Side-chain changes in a nanobody designed against UPF0235 protein DRQ63_06755

The target is UPF0235 protein DRQ63_06755 from a Gammaproteobacteria bacterium.

Target sequence: MHRELPVTQKLLIAVRVSPRGSRSEIVGVKDGRLRIKTTAPPADGNANKDVIRQLAKAFKVPPSRVALKKGATGRNKTFLIDSPQVVPDWVREVVPGGGSPGPGS

Starting nanobody, numbered sequentially along the chain: QVQLQESGGGLVQPGGSLRLSCAASGTDFSRSSFGWYRQAPGKERELVASIFSNGFTIYAESVEGRFTISRDNVKNTLYLQMNSLKPEDTAMYYCRDEDTGSWGQGTQVTVSS

Predicted complex (target, then binder):
Amino acid sequence: MHRELPVTQKLLIAVRVSPRGSRSEIVGVKDGRLRIKTTAPPADGNANKDVIRQLAKAFKVPPSRVALKKGATGRNKTFLIDSPQVVPDWVREVVPGGGSPGPGS
Amino acid sequence: QVQLQESGGGLVQPGGSLRLSCAASGTDFSRSSFGWYRQAPGKERELVASIFSNGFTIYAESVEGRFTISRDNVKNTLYLQMNSLKPEDTAMYYCRDEDTGSWGQGTQVTVSS
């Protein structure tokens, strides 16, 4: 659960896409951007749909509440999350090897 | 118990800048996530920005490109750099420990000519 938001609002999520990966996954954080692998090229609409699906799962919203705002064809993308009920704890999902307390970059 | 104390608020003209600080104690700061929230008179409190223990950040759409959240895990201090301030940014600003739900007492930011 945790981090329930006090009011309905729109949040922006900065993402850097790693294209042509072997699988779709959130892999880390760098320079304030969430690093996401996708199996498609970054200009491909399927890559954007894959990132939307991954963000929707993380923020526990239907995919219809996740929209691409910037970077349709580039690797640096910004997504809008409309009215998320929670802000996810990314520490476990983005730290390889299962939850060491050390802060990676 | 977690204690959070905000500072750095004040009166500033439109287009100006302020840097808010939040000193934290009684928490494992480096493993905690934090957020800045704001509440204008007559409105509900809203999230401005969050920063996770791994450095990931989230921003409200209304502050995109103008505000920057950061943390100093040595000084156990959370920051909000606010640039290009607008009258609609006028509010009481609160820091929050997102893991415990603890709030600071707030610092007032007033943007007025």

All structures and outcomes are computed predictions, and none has been confirmed by experiment.

In round 1, judged against the starting design, F56I/I58F confers greatly diminished predicted binding. Both positions lie in the binder's CDR2, where Phe56 rests against target Ile13, Val29, Arg33 and Leu34, and Ile58 against target Leu11, Ile13 and Phe59. The variant has no reliable placement on the target. Exchanging a ring and a branched chain preserves overall composition, which suggests that this largely hydrophobic surface needs the proper shape at each position.

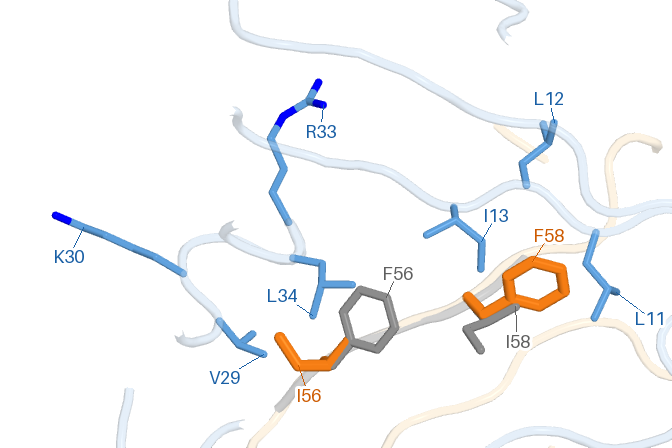
F56I/I58F overlaid on the earlier pose near target Leu11, Ile13, Val29 and Leu34, with old side chains gray, new ones orange and target residues blue. The close-ups each come from a single predicted structure, whose polar contacts are dashed; a bond that most other predictions lack is treated as absent in the text.

In round 2, the model estimates that F56I/Y59N sharply diminishes binding. Binder Tyr59, also in CDR2, forms a backbone-to-backbone hydrogen bond with target Leu12, which asparagine could in principle keep. No dependable pose emerges, however. The recurrence of F56I casts suspicion on the loss of the ring, although neither round isolates it.

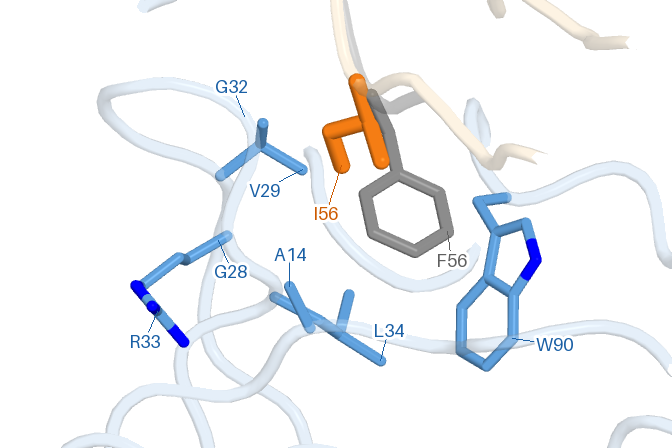
F56I overlaid on the earlier pose near target Val29, Arg33 and Leu34.

The predicted consequence of D28T/S33Y in round 3 is severely weakened binding. Neither binder Asp28 nor Ser33, both in CDR1, touches the target consistently, and the variant's position is uncertain. The contacts do not explain the loss, though a bulky tyrosine might crowd the neighboring loops.

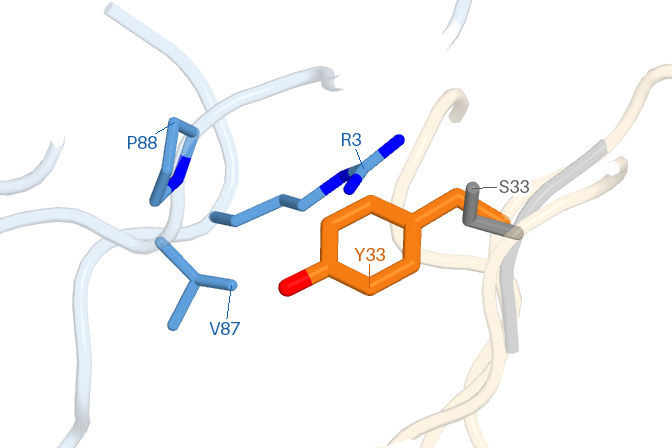
S33Y overlaid on the earlier pose near target Arg3, Val87 and Pro88.

Round 4, N54T/I58L, is a predicted improvement on the starting design. In CDR2, binder Asn54 lies against target Val29 and Val94. Thr54 keeps Val29, reaches Val91, Arg92 and Glu93, and hydrogen-bonds to the Val91 backbone. Its methyl and hydroxyl groups plausibly suit a helix end where nonpolar side chains adjoin exposed backbone. Binder Leu58 only grazes target Leu11, Leu12 and Ile13, so the contacts point to Thr54 without separating the two changes. Elsewhere, binder Leu47 trades target Leu5 for Pro6, and binder Glu98 leaves target Arg3. Both changes are carried forward as the working design.

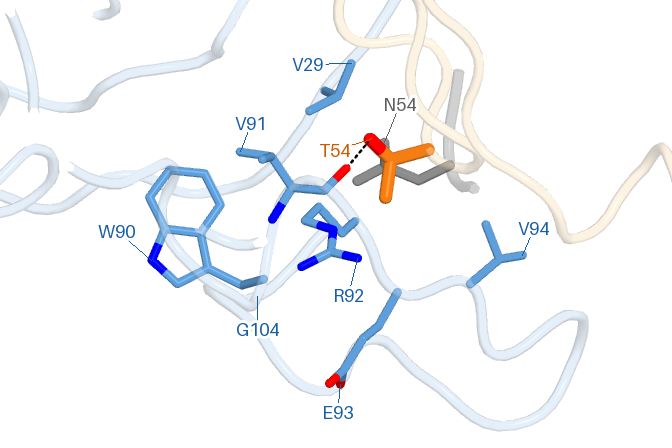
N54T beside target Val29, Val91, Arg92, Glu93 and Val94.

With L58F/E98S swapped in for round 5, the nanobody ends up a far weaker predicted binder. Binder Leu58 sits lightly on the target strand from Leu11 to Ile13, and Glu98 in CDR3 just brushes target Arg92. The variant cannot be placed with confidence. Phenylalanine at position 58 has now accompanied two large losses, suggesting that light contact here does not imply room for a ring.

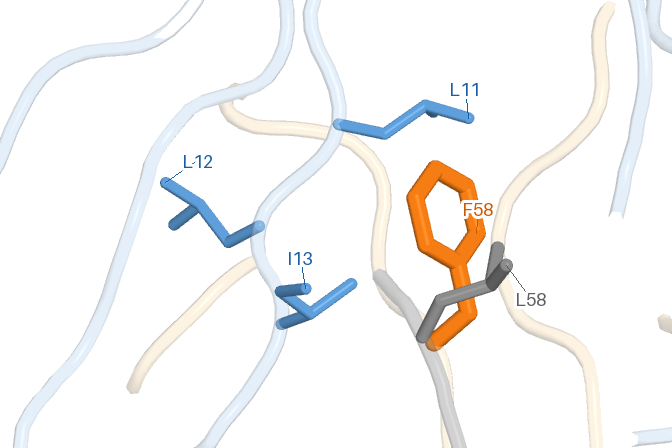
L58F overlaid on the earlier pose near target Leu11, Leu12 and Ile13.

In round 6, judged against the working design, S53F/F56M confers much poorer predicted binding. Binder Ser53 in CDR2 hydrogen-bonds to the backbone of target Arg92, while Phe56 now nestles among target Ile13, Val29, Leu34, Phe59 and Val91. The changes remove a hydroxyl and replace a rigid ring with a flexible chain. Either could account for the absence of a settled pose.

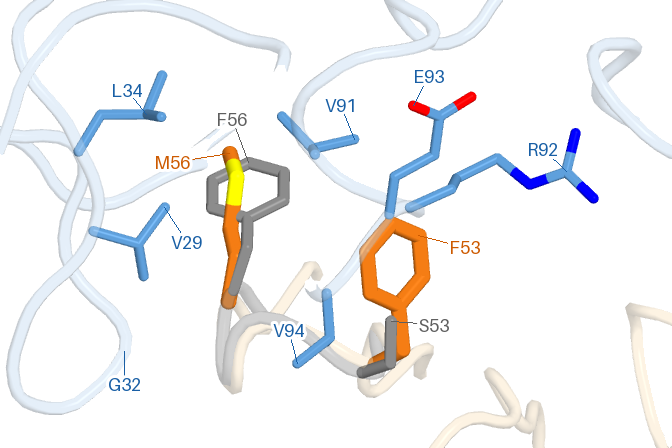
S53F/F56M overlaid on the earlier pose near target Val29, Leu34, Val91 and Arg92.

For round 7, the model estimates that S33D/Y59P greatly reduces binding. Binder Ser33 has only a glancing contact with target Arg92, but Tyr59 pairs its backbone with target Leu12. Proline lacks an amide hydrogen and restricts the backbone, so it probably disturbs this pairing. No trustworthy pose is available to check that, or to show the effect of the added aspartate.

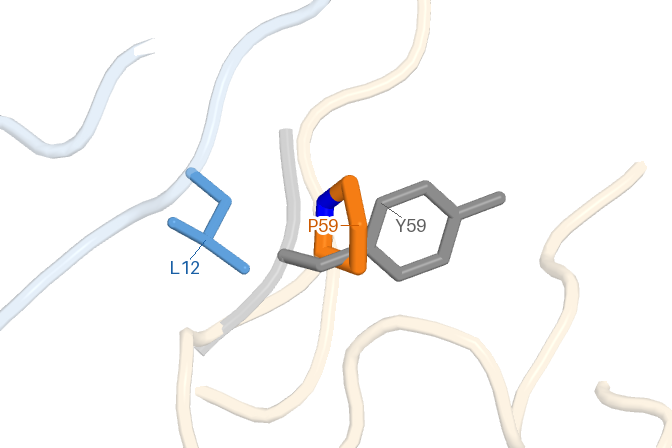
Y59P overlaid on the earlier pose beside target Leu12.

The predicted consequence of E98Q/G101N in round 8 is strengthened binding. In CDR3, binder Glu98 grazes target Arg92 and Gly101 has no persistent contact. Afterwards, Gln98 brushes target Leu5 and Asn101 brushes target Met1. Binder Thr54 adds target Ser100, while binder Leu47 loses target Pro6. These faint contacts explain little, although neutral amides may suit the target's mixed-charge N-terminal segment. Both changes join the working design.

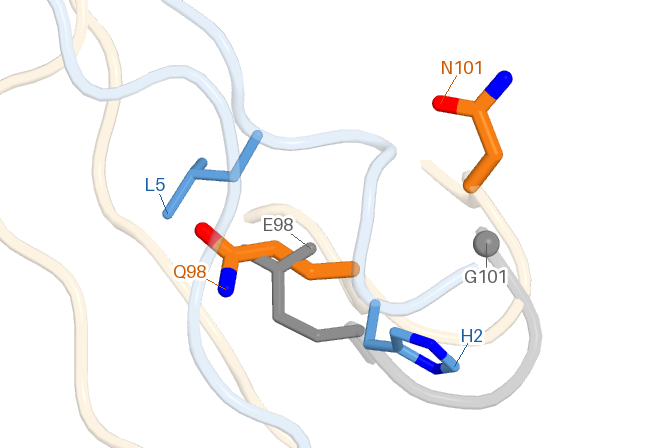
E98Q/G101N beside target His2 and Leu5.

Round 9, F56S/N101G, is a large predicted regression from the working design. Serine is too small and polar to replace binder Phe56 in the target's hydrophobic pocket, and glycine removes the light touch of binder Asn101 on target Met1. No clear pose results. Earlier designs are well placed with Gly101, making F56S the likelier cause.

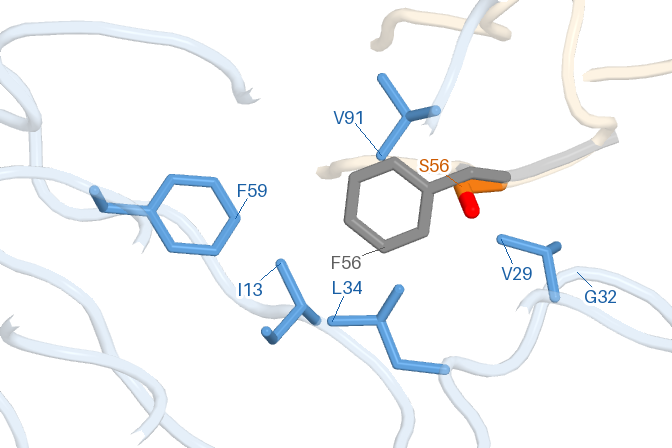
F56S overlaid on the earlier pose near target Ile13, Val29, Leu34, Phe59 and Val91.

Swapping in F52Y/F56K in round 10 leaves a much weaker predicted binder. Binder Phe52 in CDR2 covers target Val87, Val91 and Arg92, next to the pocket holding binder Phe56. The changes bring a hydroxyl and a positive charge to mostly nonpolar surroundings. The cost of shedding water from these groups may be why the variant finds no convincing position.

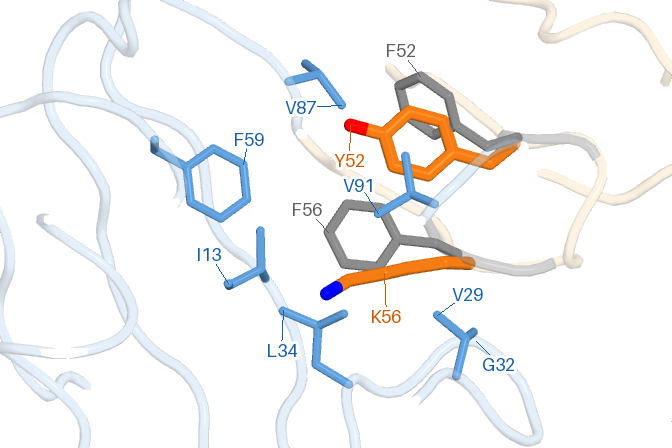
F52Y/F56K overlaid on the earlier pose near target Ile13, Val29, Leu34, Val87 and Val91.

In round 11, relative to the working design, S53I/T54P confers greatly diminished predicted binding. Binder Ser53 and Thr54 hydrogen-bond to the backbone of target Arg92 and Val91, respectively, and both bonds disappear. Ile53 only skims target Val95, and Pro54 contacts just target Val29 and Val94. Binder Phe52 also loses target Arg92, and binder Leu58 moves from target Leu11 to Ile13. Nonpolar contact alone appears a poor substitute for hydrogen bonding at this helix end.

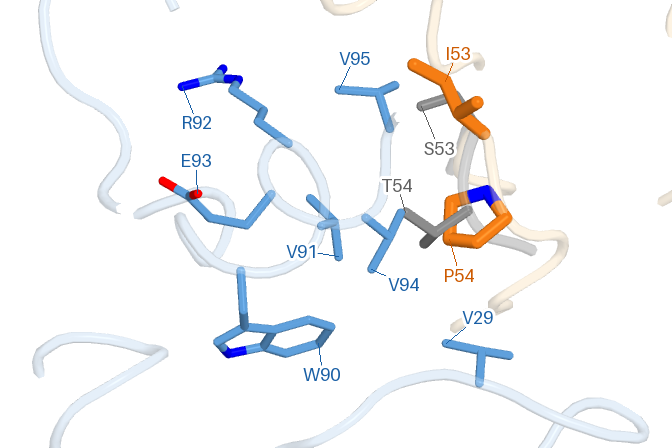
S53I/T54P beside target Val29, Val91, Arg92, Val94 and Val95.

In round 12, the model estimates that T54V/F56M strongly diminishes binding. Valine resembles threonine without its hydroxyl, and binder Val54 keeps only target Val29, losing the bond to Val91. Binder Met56 retains target Ile13, Val29 and Leu34 but exchanges Phe59 and Val91 for Trp90. The pose shifts, and binder Ser53 loses its bond to target Arg92. New contacts, including a hydrogen bond from binder Ser33 to target Arg3, evidently do not compensate for the loosened hold on the helix.

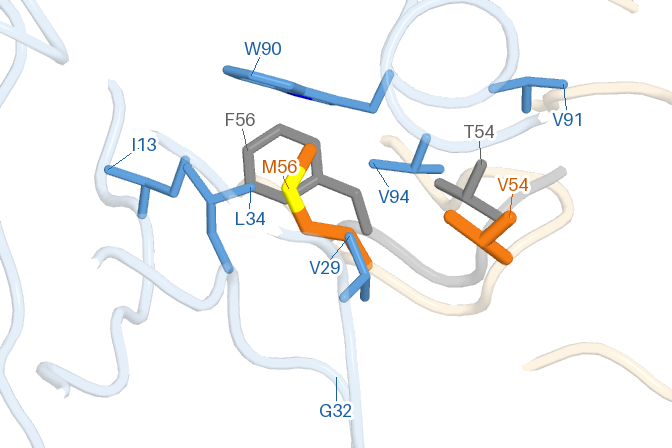
T54V/F56M beside target Ile13, Val29, Leu34, Trp90 and Val91.

The predicted consequence of F56W/R96K in round 13 is greatly weakened binding. Tryptophan keeps binder position 56 aromatic but may be too large for the pocket between target Ile13, Val29 and Val91. Binder Arg96 in CDR3 has only marginal contact with target Leu5, and lysine preserves its charge. The ring is thus the more plausible cause, though the variant's placement is too uncertain to tell.

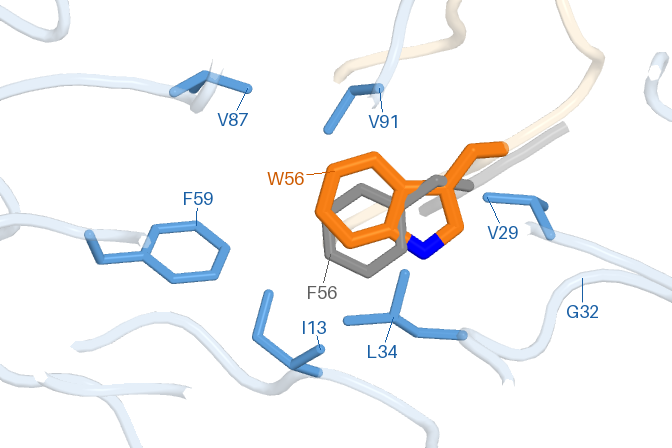
F56W near target Ile13, Val29, Leu34, Phe59 and Val91.

Round 14, T54H/F56Y, is a steep predicted regression from the working design. Histidine puts a ring where compact binder Thr54 bonds to target Val91, and tyrosine adds a hydroxyl to the binder ring seated among target Ile13, Leu34 and Phe59. No reliable pose remains. Crowding or an unpaired polar group could be responsible.

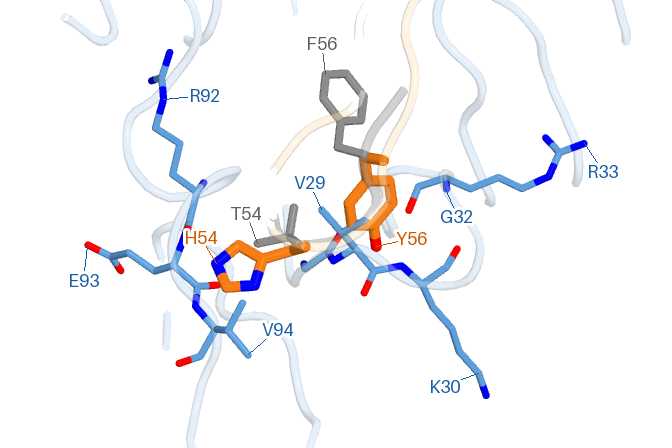
T54H/F56Y overlaid on the earlier pose near target Val29, Arg33, Arg92 and Glu93.

Swapping in S33A/F52H in round 15 yields a far weaker predicted binder. Alanine alters a binder residue that scarcely reaches target Arg92, whereas histidine replaces binder Phe52 over target Val87 and Val91. The variant has no well-defined position. As with tyrosine, a more polar ring at position 52 may be a poor match for these valines.

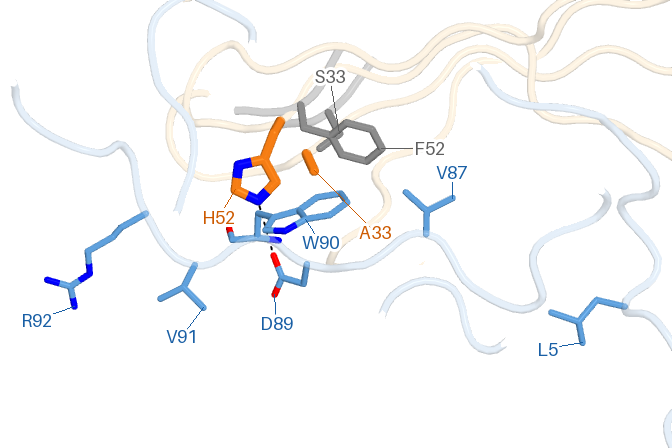
S33A/F52H near target Leu5, Val87, Val91 and Arg92.

In round 16, judged against the working design, G55T/L58Y confers much poorer predicted binding. Binder Gly55 in CDR2 passes lightly by target Val29 and Gly32, and binder Leu58 rests on target Leu11. The variant cannot be positioned reliably. Threonine may strain a turn that relies on glycine's flexibility, and tyrosine repeats the pattern of losses with a ring at position 58.

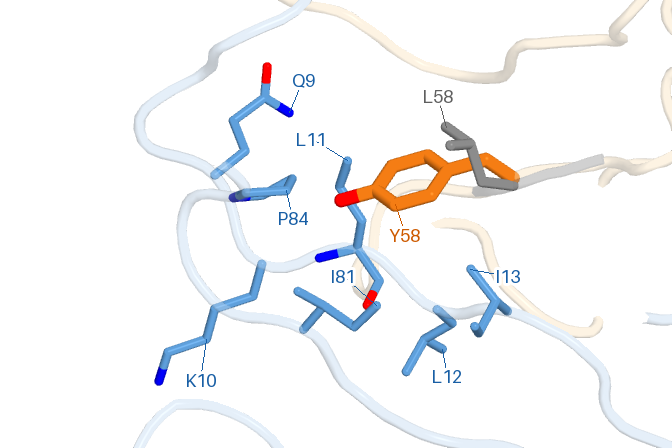
L58Y overlaid on the earlier pose near target Leu11, Leu12 and Ile13.

For round 17, the model estimates that S53I/D99L sharply reduces binding. Binder Ile53 lies against target Arg92 and Val94 but lacks serine's backbone hydrogen bond. In CDR3, binder Asp99 forms a salt bridge with target Arg92, whereas Leu99 makes no lasting contact. The pose moves, binder Thr54 loses target Arg92 and Glu93, and binder Glu61 loses target Leu12. Removing both polar links to Arg92 may contribute, as may the branched shape of isoleucine.

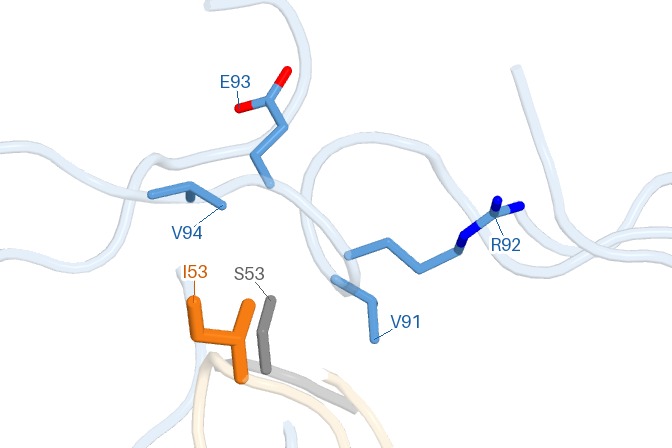
S53I beside target Val91, Arg92, Glu93 and Val94.

The predicted consequence of S53Q/D99R in round 18 is strengthened binding. Binder Gln53 lies against target Arg92 without serine's hydrogen bond, and Arg99 gives up the salt bridge with no stable contact in its place. Those links are therefore dispensable in this model, and the previous loss more likely reflects the residues introduced. Unbranched, polar glutamine may fit beside Thr54 better than isoleucine does.

Elsewhere, binder Ser33 gains a hydrogen bond to target Glu4, binder Arg96 gains one to the target Arg3 backbone, and binder Leu47 regains target Pro6. These gains may outweigh the lost contacts of binder Phe52 with target Arg92 and binder Thr54 with target Ser100, and the lost backbone bond of binder Glu61 with target Lys10. Both changes are retained, and neither can be credited alone.

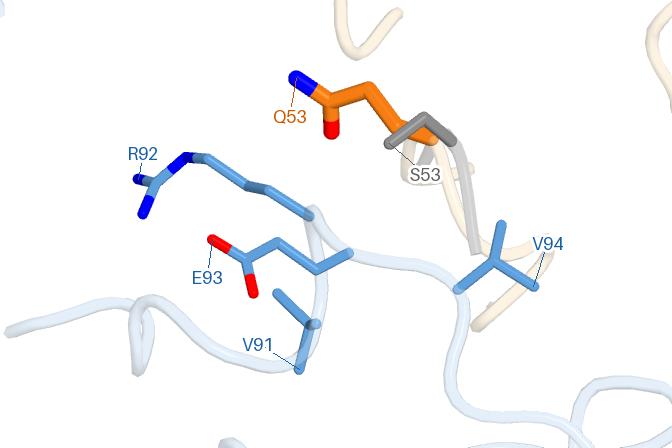
S53Q beside target Val91, Arg92, Glu93 and Val94.

The best design overall carries S53Q/N54T/I58L/E98Q/D99R/G101N. It is predicted to bind far better than the starting nanobody, with a confidently modelled interface.

Final sequence: QVQLQESGGGLVQPGGSLRLSCAASGTDFSRSSFGWYRQAPGKERELVASIFQTGFTLYAESVEGRFTISRDNVKNTLYLQMNSLKPEDTAMYYCRDQRTNSWGQGTQVTVSS

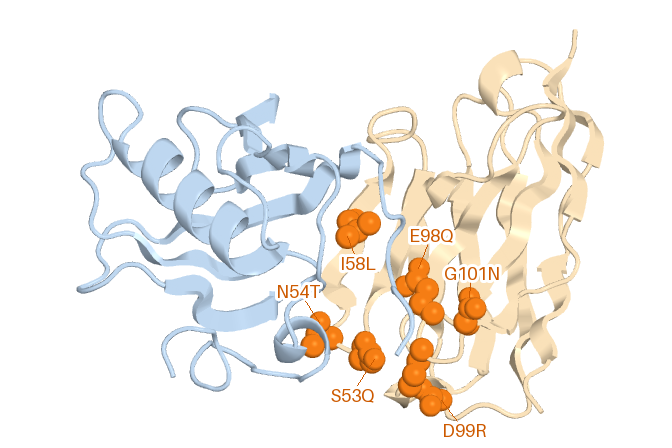
The final complex, with the target pale blue, the binder pale orange and side chains that differ from the start shown as orange spheres.

The predictions favor a binder centered on CDR2, although every round pairs two changes and individual preferences remain inferences. Binder position 56 is best served by phenylalanine, filling the pocket of target Ile13, Val29, Leu34, Phe59 and Val91. Position 52 favors another nonpolar ring over target Val87 and Val91, and position 54 a small threonine that both packs and hydrogen-bonds at target Val91. Position 53 accepts polar serine or glutamine beside target Arg92, and position 58 an aliphatic chain against target Leu11.

Around this core, the favored design pairs the backbone of binder Tyr59 with target Leu12, sets binder Leu47 against target Pro6 and Leu11, and forms salt bridges from binder Glu61 and Glu64 to target Lys69 and Lys70. Those framework positions are untested. Polar binder residues Ser33, Arg96, Gln98 and Asn101 engage the target from His2 to Glu4.

The predictions disfavor every tested replacement of binder Phe52, Gly55 or Phe56, rings at position 58, bulky hydrophobic residues at 53, proline, valine or histidine at 54, and proline at 59.